# Nanobody substitutions against a bacterial DUF3375 family protein

The target, a bacterial DUF3375 family protein or one domain of it: MALDYTTLDILRQNHPAWRLLRAQHAPLVASFLHRVFIVPNVRILSQADLVEALEDELFALRQQQGADLFPGTAQNYLNDWADNEKGWLRKFYPEGTDEPHFDLTAATEKALSWLEGLTE

The starting nanobody, numbered sequentially along the chain: QVQLVESGGGLVQAGGSLRLSCAASGITLSSYFGGWYRQAPGKERELVAGITRKLGITYYADSVKGRFTISRDNAKNTVYLQMNSLKPEDTAVYYCAAIDRSSTTPDYWGQGTQVTVSS

All structures and binding effects here were computed, so experiments might tell a different story.

## 1. Ile57Leu

There was reason to expect that Ile57Leu strengthened binding over the starting design. In CDR2, isoleucine had lain against target Arg35, Asp56 and Glu57, whereas leucine kept only Arg35. The pose shifted, bringing binder Phe33 onto target Ala60 and adding hydrogen bonds from binder Tyr37 to target Gln63 and from the binder's Lys54 backbone to target Glu52. That reseating probably outweighed the losses, including binder Tyr59's contacts with target Gln63 and Gln64. This design became the reference.

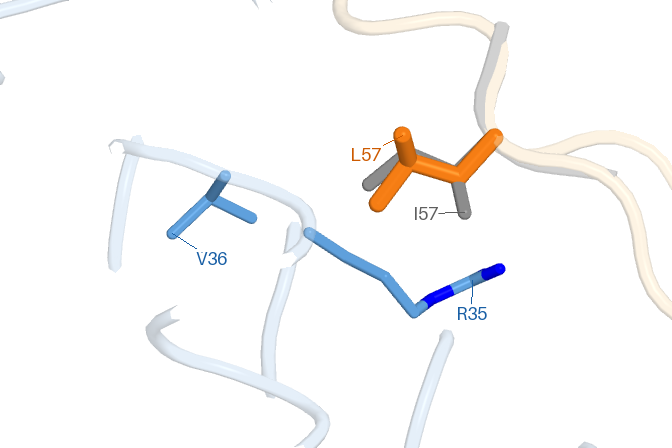
Ile57Leu near target Arg35 and Val36, with the old binder superposed on the new pose, the old side chain gray, the new one orange and target residues blue. Here and below, any dashes link polar atoms that lie close in one sampled model; the text goes by what most predictions agree on, which may be fewer bonds.

## 2. Phe33Met and Arg53Asn

Phe33Met with Arg53Asn amounted to a predicted downgrade in binding. In CDR1, methionine retained target Asp56 and Phe59 but lost Ala60. In CDR2, arginine had formed salt bridges with target Glu55 and Asp56, while the short, neutral asparagine only grazed Glu52 and Asp56. Either loss could have mattered, and the reference stood.

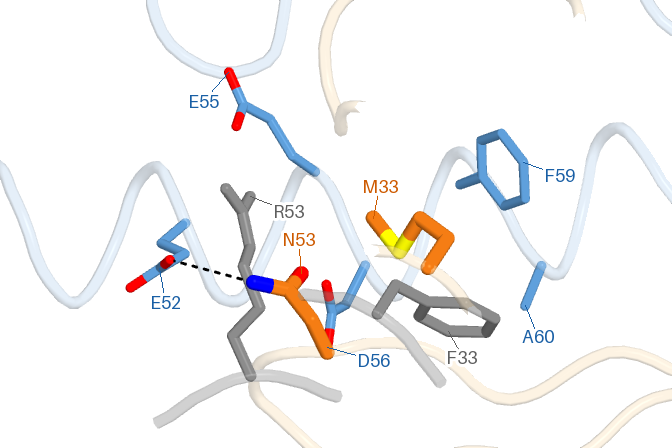
Phe33Met and Arg53Asn with target Glu52, Glu55, Asp56, Phe59 and Ala60.

## 3. Leu57Ser

For Leu57Ser, the predicted call was reduced binding. Serine still touched target Arg35, and binder Arg53 even gained a salt bridge to target Glu52, so the contacts did not explain the drop. A small polar side chain may simply have buried less surface. Leucine stayed.

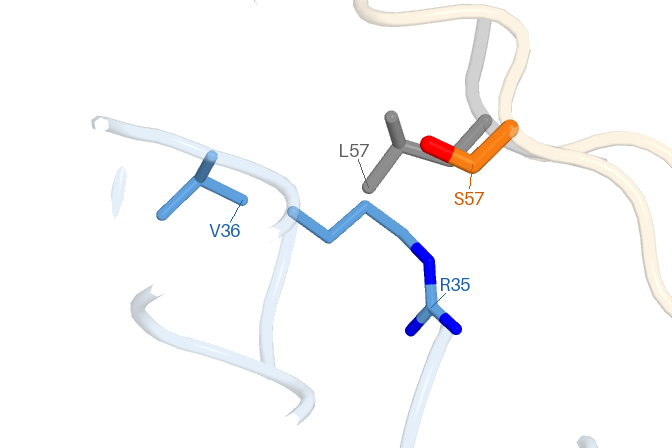
Leu57Ser beside target Arg35 and Val36.

## 4. Arg53Tyr and Tyr59Ala

With Arg53Tyr and Tyr59Ala, modelled affinity fell far below the reference. No reliable pose emerged, so the new contacts were unknown. The pair removed two CDR2 side chains with extensive interactions: the arginine with its salt bridges, and the tyrosine that had hydrogen-bonded to target Arg35 and Glu57 and covered Ala60. Neither substitution was kept.

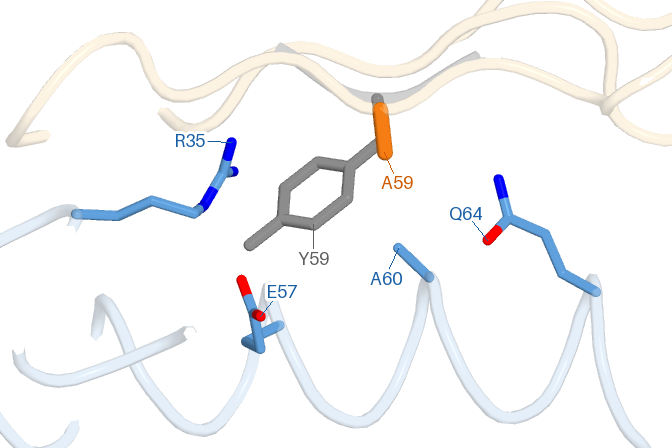
Tyr59Ala laid onto the earlier design's pose, with target Arg35, Glu57, Ala60 and Gln64.

## 5. Phe33Glu and Ile99Val

Phe33Glu together with Ile99Val was expected to weaken binding. Glutamate put a negative charge close to target Asp56, where the aromatic ring had rested, and the shorter valine in CDR3 lost isoleucine's hold on target Phe59. The pose moved, and the framework's Tyr37 and Leu47 left target Gln63. Repulsion and poorer hydrophobic cover were both plausible causes, and the pair was dropped.

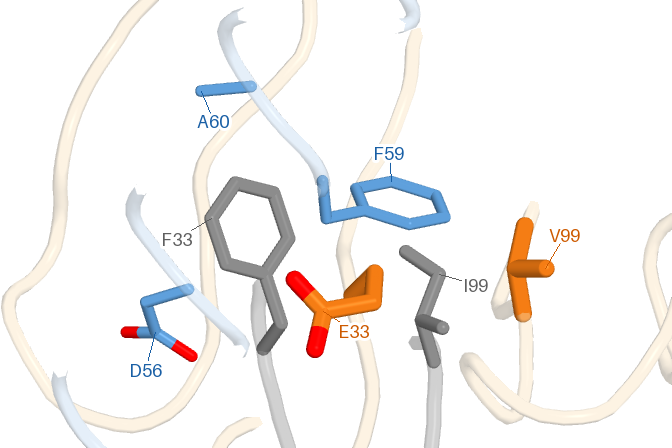
Phe33Glu and Ile99Val with target Asp56, Phe59 and Ala60.

## 6. Phe33Glu

Phe33Glu alone also registered as a computed downgrade, so it needed no help from the valine. Of the ring's partners, target Asp56, Phe59 and Ala60, glutamate kept only Phe59. The pose shifted, and binder Arg53 lost its salt bridge to target Glu55. A carboxylate seemed ill suited to this partly greasy, partly acidic patch, and phenylalanine remained.

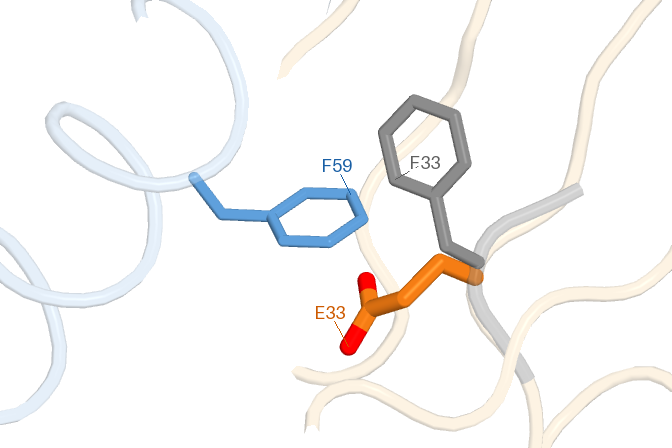
Phe33Glu near target Phe59, with the old binder superposed on the new pose.

## 7. Ser103Ala

The prediction for Ser103Ala was enhanced binding. This CDR3 serine had only brushed target Phe59, and alanine made no lasting contact. Nearby, however, binder Arg101 gained a salt bridge to target Asp56 and settled against Phe59. The benefit was probably indirect, through the way the loop presented that arginine. This design became the reference.

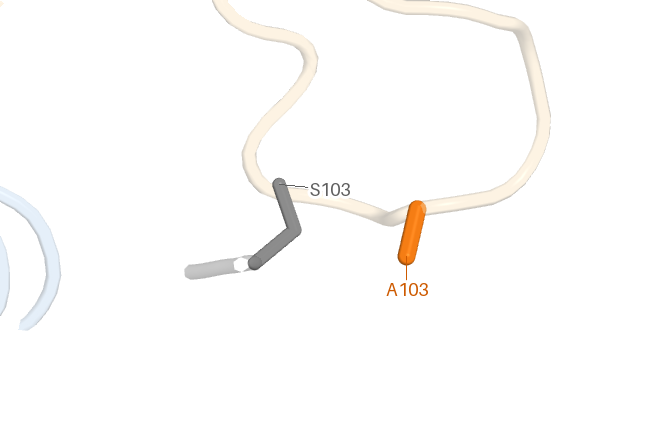
Ser103Ala, with the old binder superposed on the new pose and no target residue near enough to draw.

## 8. Arg53Tyr and Leu57Glu

For the variant with Arg53Tyr and Leu57Glu, predicted affinity dropped steeply, and the complex could not be placed with confidence. Tyrosine could not supply arginine's salt bridges, and glutamate replaced the leucine lying against target Arg35. Both moved CDR2 toward negative charge opposite an acidic helix, a likely liability, though their shares could not be separated. Both were discarded.

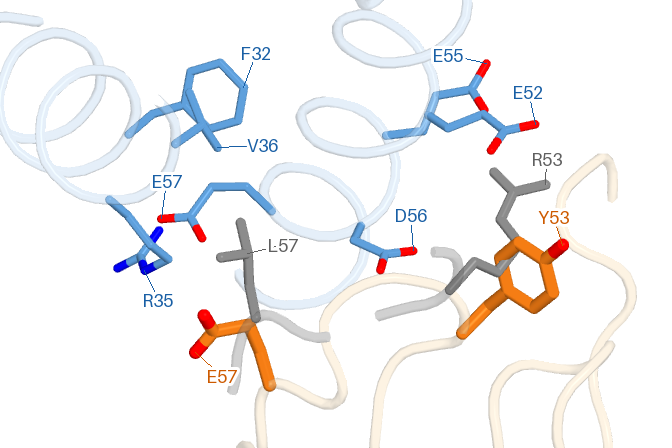
Arg53Tyr and Leu57Glu with target residues including Arg35, Glu52, Glu55, Asp56 and Glu57.

## 9. Thr58Tyr

Thr58Tyr gave reason to expect weaker binding. This CDR2 position hydrogen-bonded to target Arg35 through its backbone both before and after, so the ring added no contact of its own. Its neighbor, binder Tyr59, lost target Arg35 and Glu57 while picking up Gln64, suggesting that the extra bulk disturbed a useful arrangement. Threonine was retained.

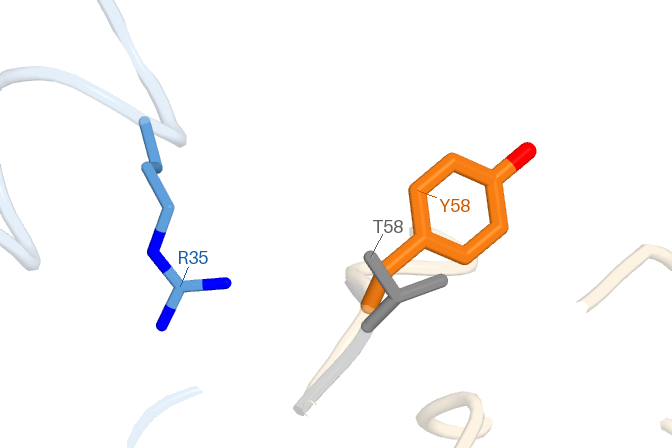
Thr58Tyr beside target Arg35.

## 10. Thr52Ser and Asp107Asn

Thr52Ser with Asp107Asn came out as a predicted upgrade. Serine sat against target Asp56 in CDR2 as threonine had, while CDR3 position 107 made no persistent contact in either form. Binder Tyr59 exchanged its packing against target Arg35 for a hydrogen bond to the target's Glu57 backbone. Losing a methyl group may have let CDR2 settle, and losing a negative charge may have suited the acidic surface. Both substitutions entered the reference.

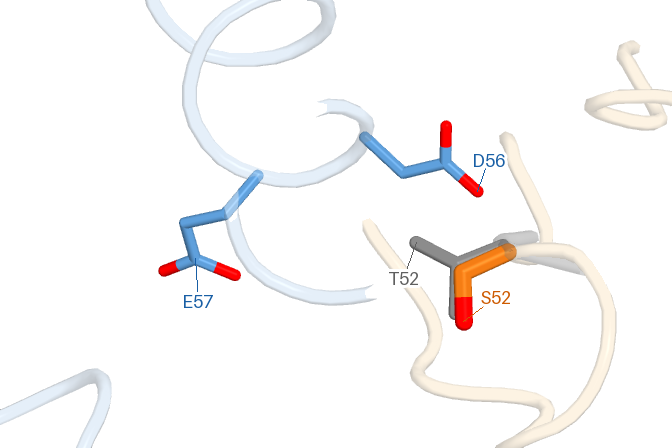
Thr52Ser with target Asp56 and Glu57.

## 11. Phe33Ser

On Phe33Ser, the computed verdict was greatly reduced binding. Serine hydrogen-bonded to target Asp56 but gave up the ring's cover of Asp56, Phe59 and Ala60. Binder Arg101 also left target Asp56 and Phe59, pairing with Glu52 instead. The new polar bonds apparently could not repay the lost packing, and the reference was unchanged.

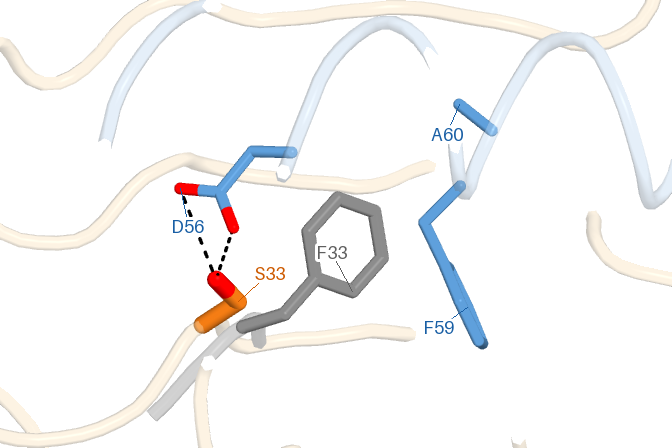
Phe33Ser with target Asp56, Phe59 and Ala60.

## 12. Arg53Tyr and Leu55Arg

With Arg53Tyr and Leu55Arg, expected affinity fell sharply against the reference, and no dependable pose was found. The CDR2 leucine had rested on target Ala53. Putting arginine there preserved the loop's net charge without rescuing the design, which hinted that the placement of the charge mattered. Tyrosine at binder position 53 was never tested alone, however. Neither substitution was carried forward.

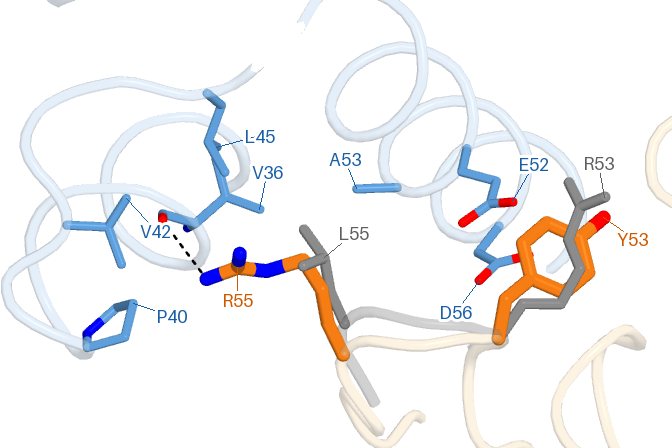
Arg53Tyr and Leu55Arg with target residues including Val36, Glu52, Ala53 and Asp56.

## 13. Lys54His and Tyr59Gly

Lys54His plus Tyr59Gly was expected to make binding much weaker. Histidine hydrogen-bonded to target Glu52 but lacked the CDR2 lysine's salt bridge to Asp49. Glycine lost all of tyrosine's interactions with target Glu57 and Ala60, and may also have loosened the backbone. With two plausible causes, neither could be singled out, and the reference held.

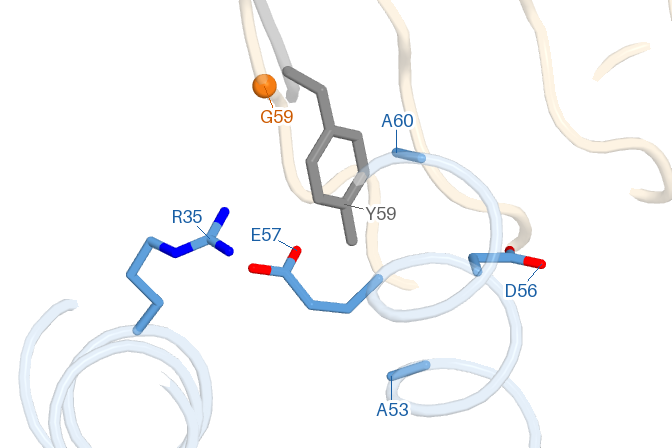
Tyr59Gly with target Arg35, Ala53, Asp56, Glu57 and Ala60.

## 14. Phe33Ile

Phe33Ile was a downgrade in modelled binding. Isoleucine kept target Asp56 and Phe59 but, like methionine earlier, missed Ala60. Binder Arg101 lost its salt bridge to target Asp56 and came near the like-charged target Arg62. Hydrophobicity alone seemed insufficient without the ring's breadth, so phenylalanine stayed.

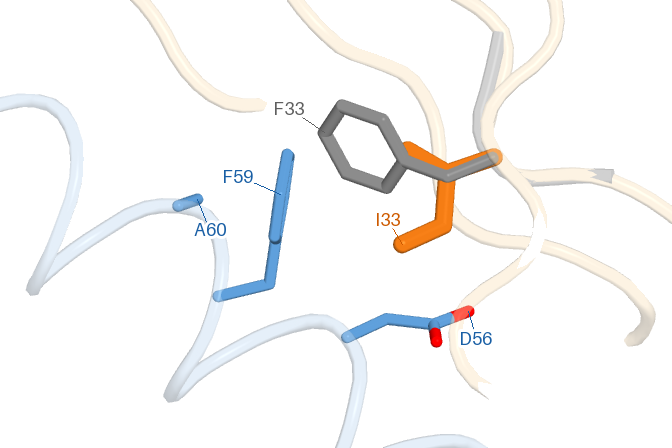
Phe33Ile with target Asp56, Phe59 and Ala60.

## 15. Arg53Asn

For Arg53Asn on its own, the prediction was a large reduction in binding. Asparagine hydrogen-bonded to target Glu52 and kept the backbone bond to Asp56, but the salt bridges to Glu55 and Asp56 vanished. Binder Phe33 also slipped off target Ala60. This isolated substitution pointed to a need for arginine's charge and reach, and it was not kept.

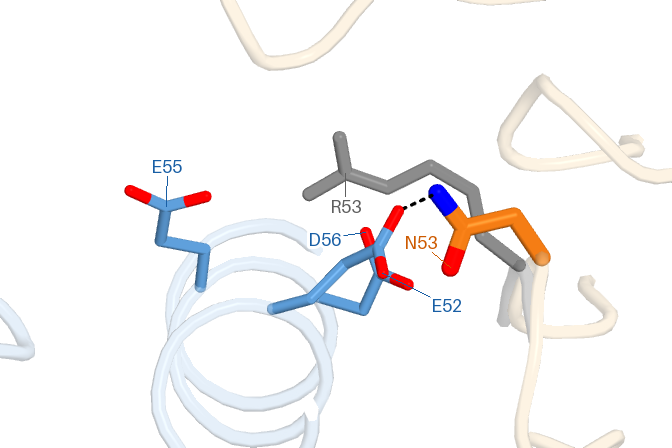
Arg53Asn with target Glu52, Glu55 and Asp56.

## 16. Tyr59Pro and Ile99Leu

For the Tyr59Pro and Ile99Leu variant, computed affinity fell far below the reference. Leucine still met target Phe59. Proline touched target Ala60 and Gln64 but could not make tyrosine's hydrogen bonds to Glu57. The pose shifted, and binder Arg53 lost its hydrogen bond and packing with target Glu52. Proline was the likelier culprit, though it was not isolated, and both were rejected.

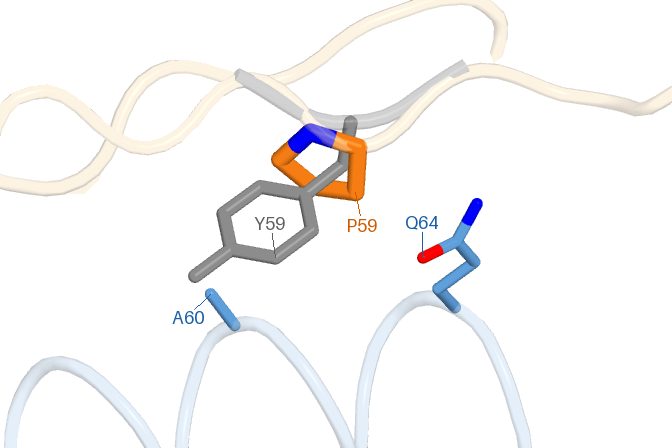
Tyr59Pro near target Ala60 and Gln64, with the old binder superposed on the new pose.

## 17. Ser52Thr

There was reason to expect much weaker binding from Ser52Thr. Either residue touched target Asp56, but with threonine restored, binder Tyr59 returned to target Arg35 and lost its bond to the Glu57 backbone. Because binder Asn107 was still present, this reversal suggested that serine was essential to the gain in design 10. Serine stayed.

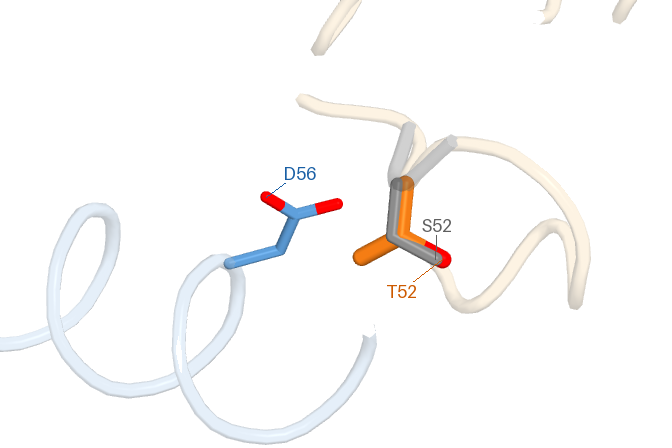
Ser52Thr beside target Asp56.

## What this target wants from a binder

The best was design 10, carrying Thr52Ser, Ile57Leu, Ser103Ala and Asp107Asn, with a confidently modelled interface and far better predicted binding than the start.

Its sequence: QVQLVESGGGLVQAGGSLRLSCAASGITLSSYFGGWYRQAPGKERELVAGISRKLGLTYYADSVKGRFTISRDNAKNTVYLQMNSLKPEDTAVYYCAAIDRSATTPNYWGQGTQVTVSS

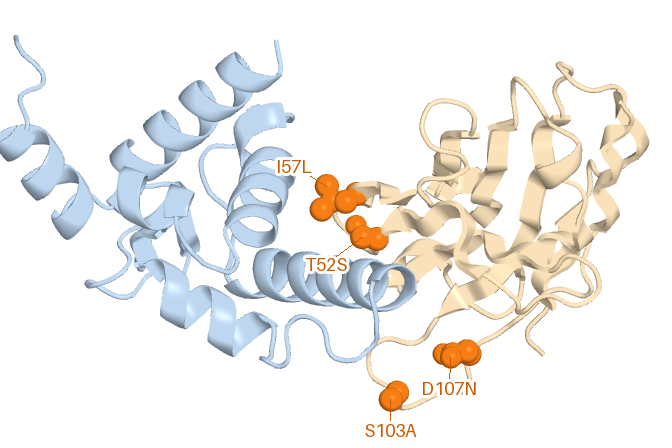
The whole final complex, with the target pale blue, the binder pale orange and side chains that differ from the start as orange spheres.

The predictions favored well-placed positive charge against the target's acidic helix. Binder Arg53 paired with target Glu55 and Asp56 and had the clearest support, while binder Lys54 met target Asp49 and binder Arg101 met target Asp56. They also favored broad aromatic side chains: binder Phe33 across target Asp56, Phe59 and Ala60, and binder Tyr59 against target Glu57 and Ala60, although that tyrosine was only ever replaced alongside another substitution.

Around these, the models preferred a small serine at binder position 52, leucine at 57, which ended up against target Val36, and alanine at 103, where the effect appeared indirect. Binder Leu55 and Ile99 supplied hydrophobic contact with target Ala53 and Phe59, respectively, and the framework reached target Gln63 and Gln64.

The predictions argued against losing the binder's Arg53, against smaller or acidic replacements for its Phe33 and against extra bulk at its positions 52 and 58, where even an added methyl group at 52 proved costly.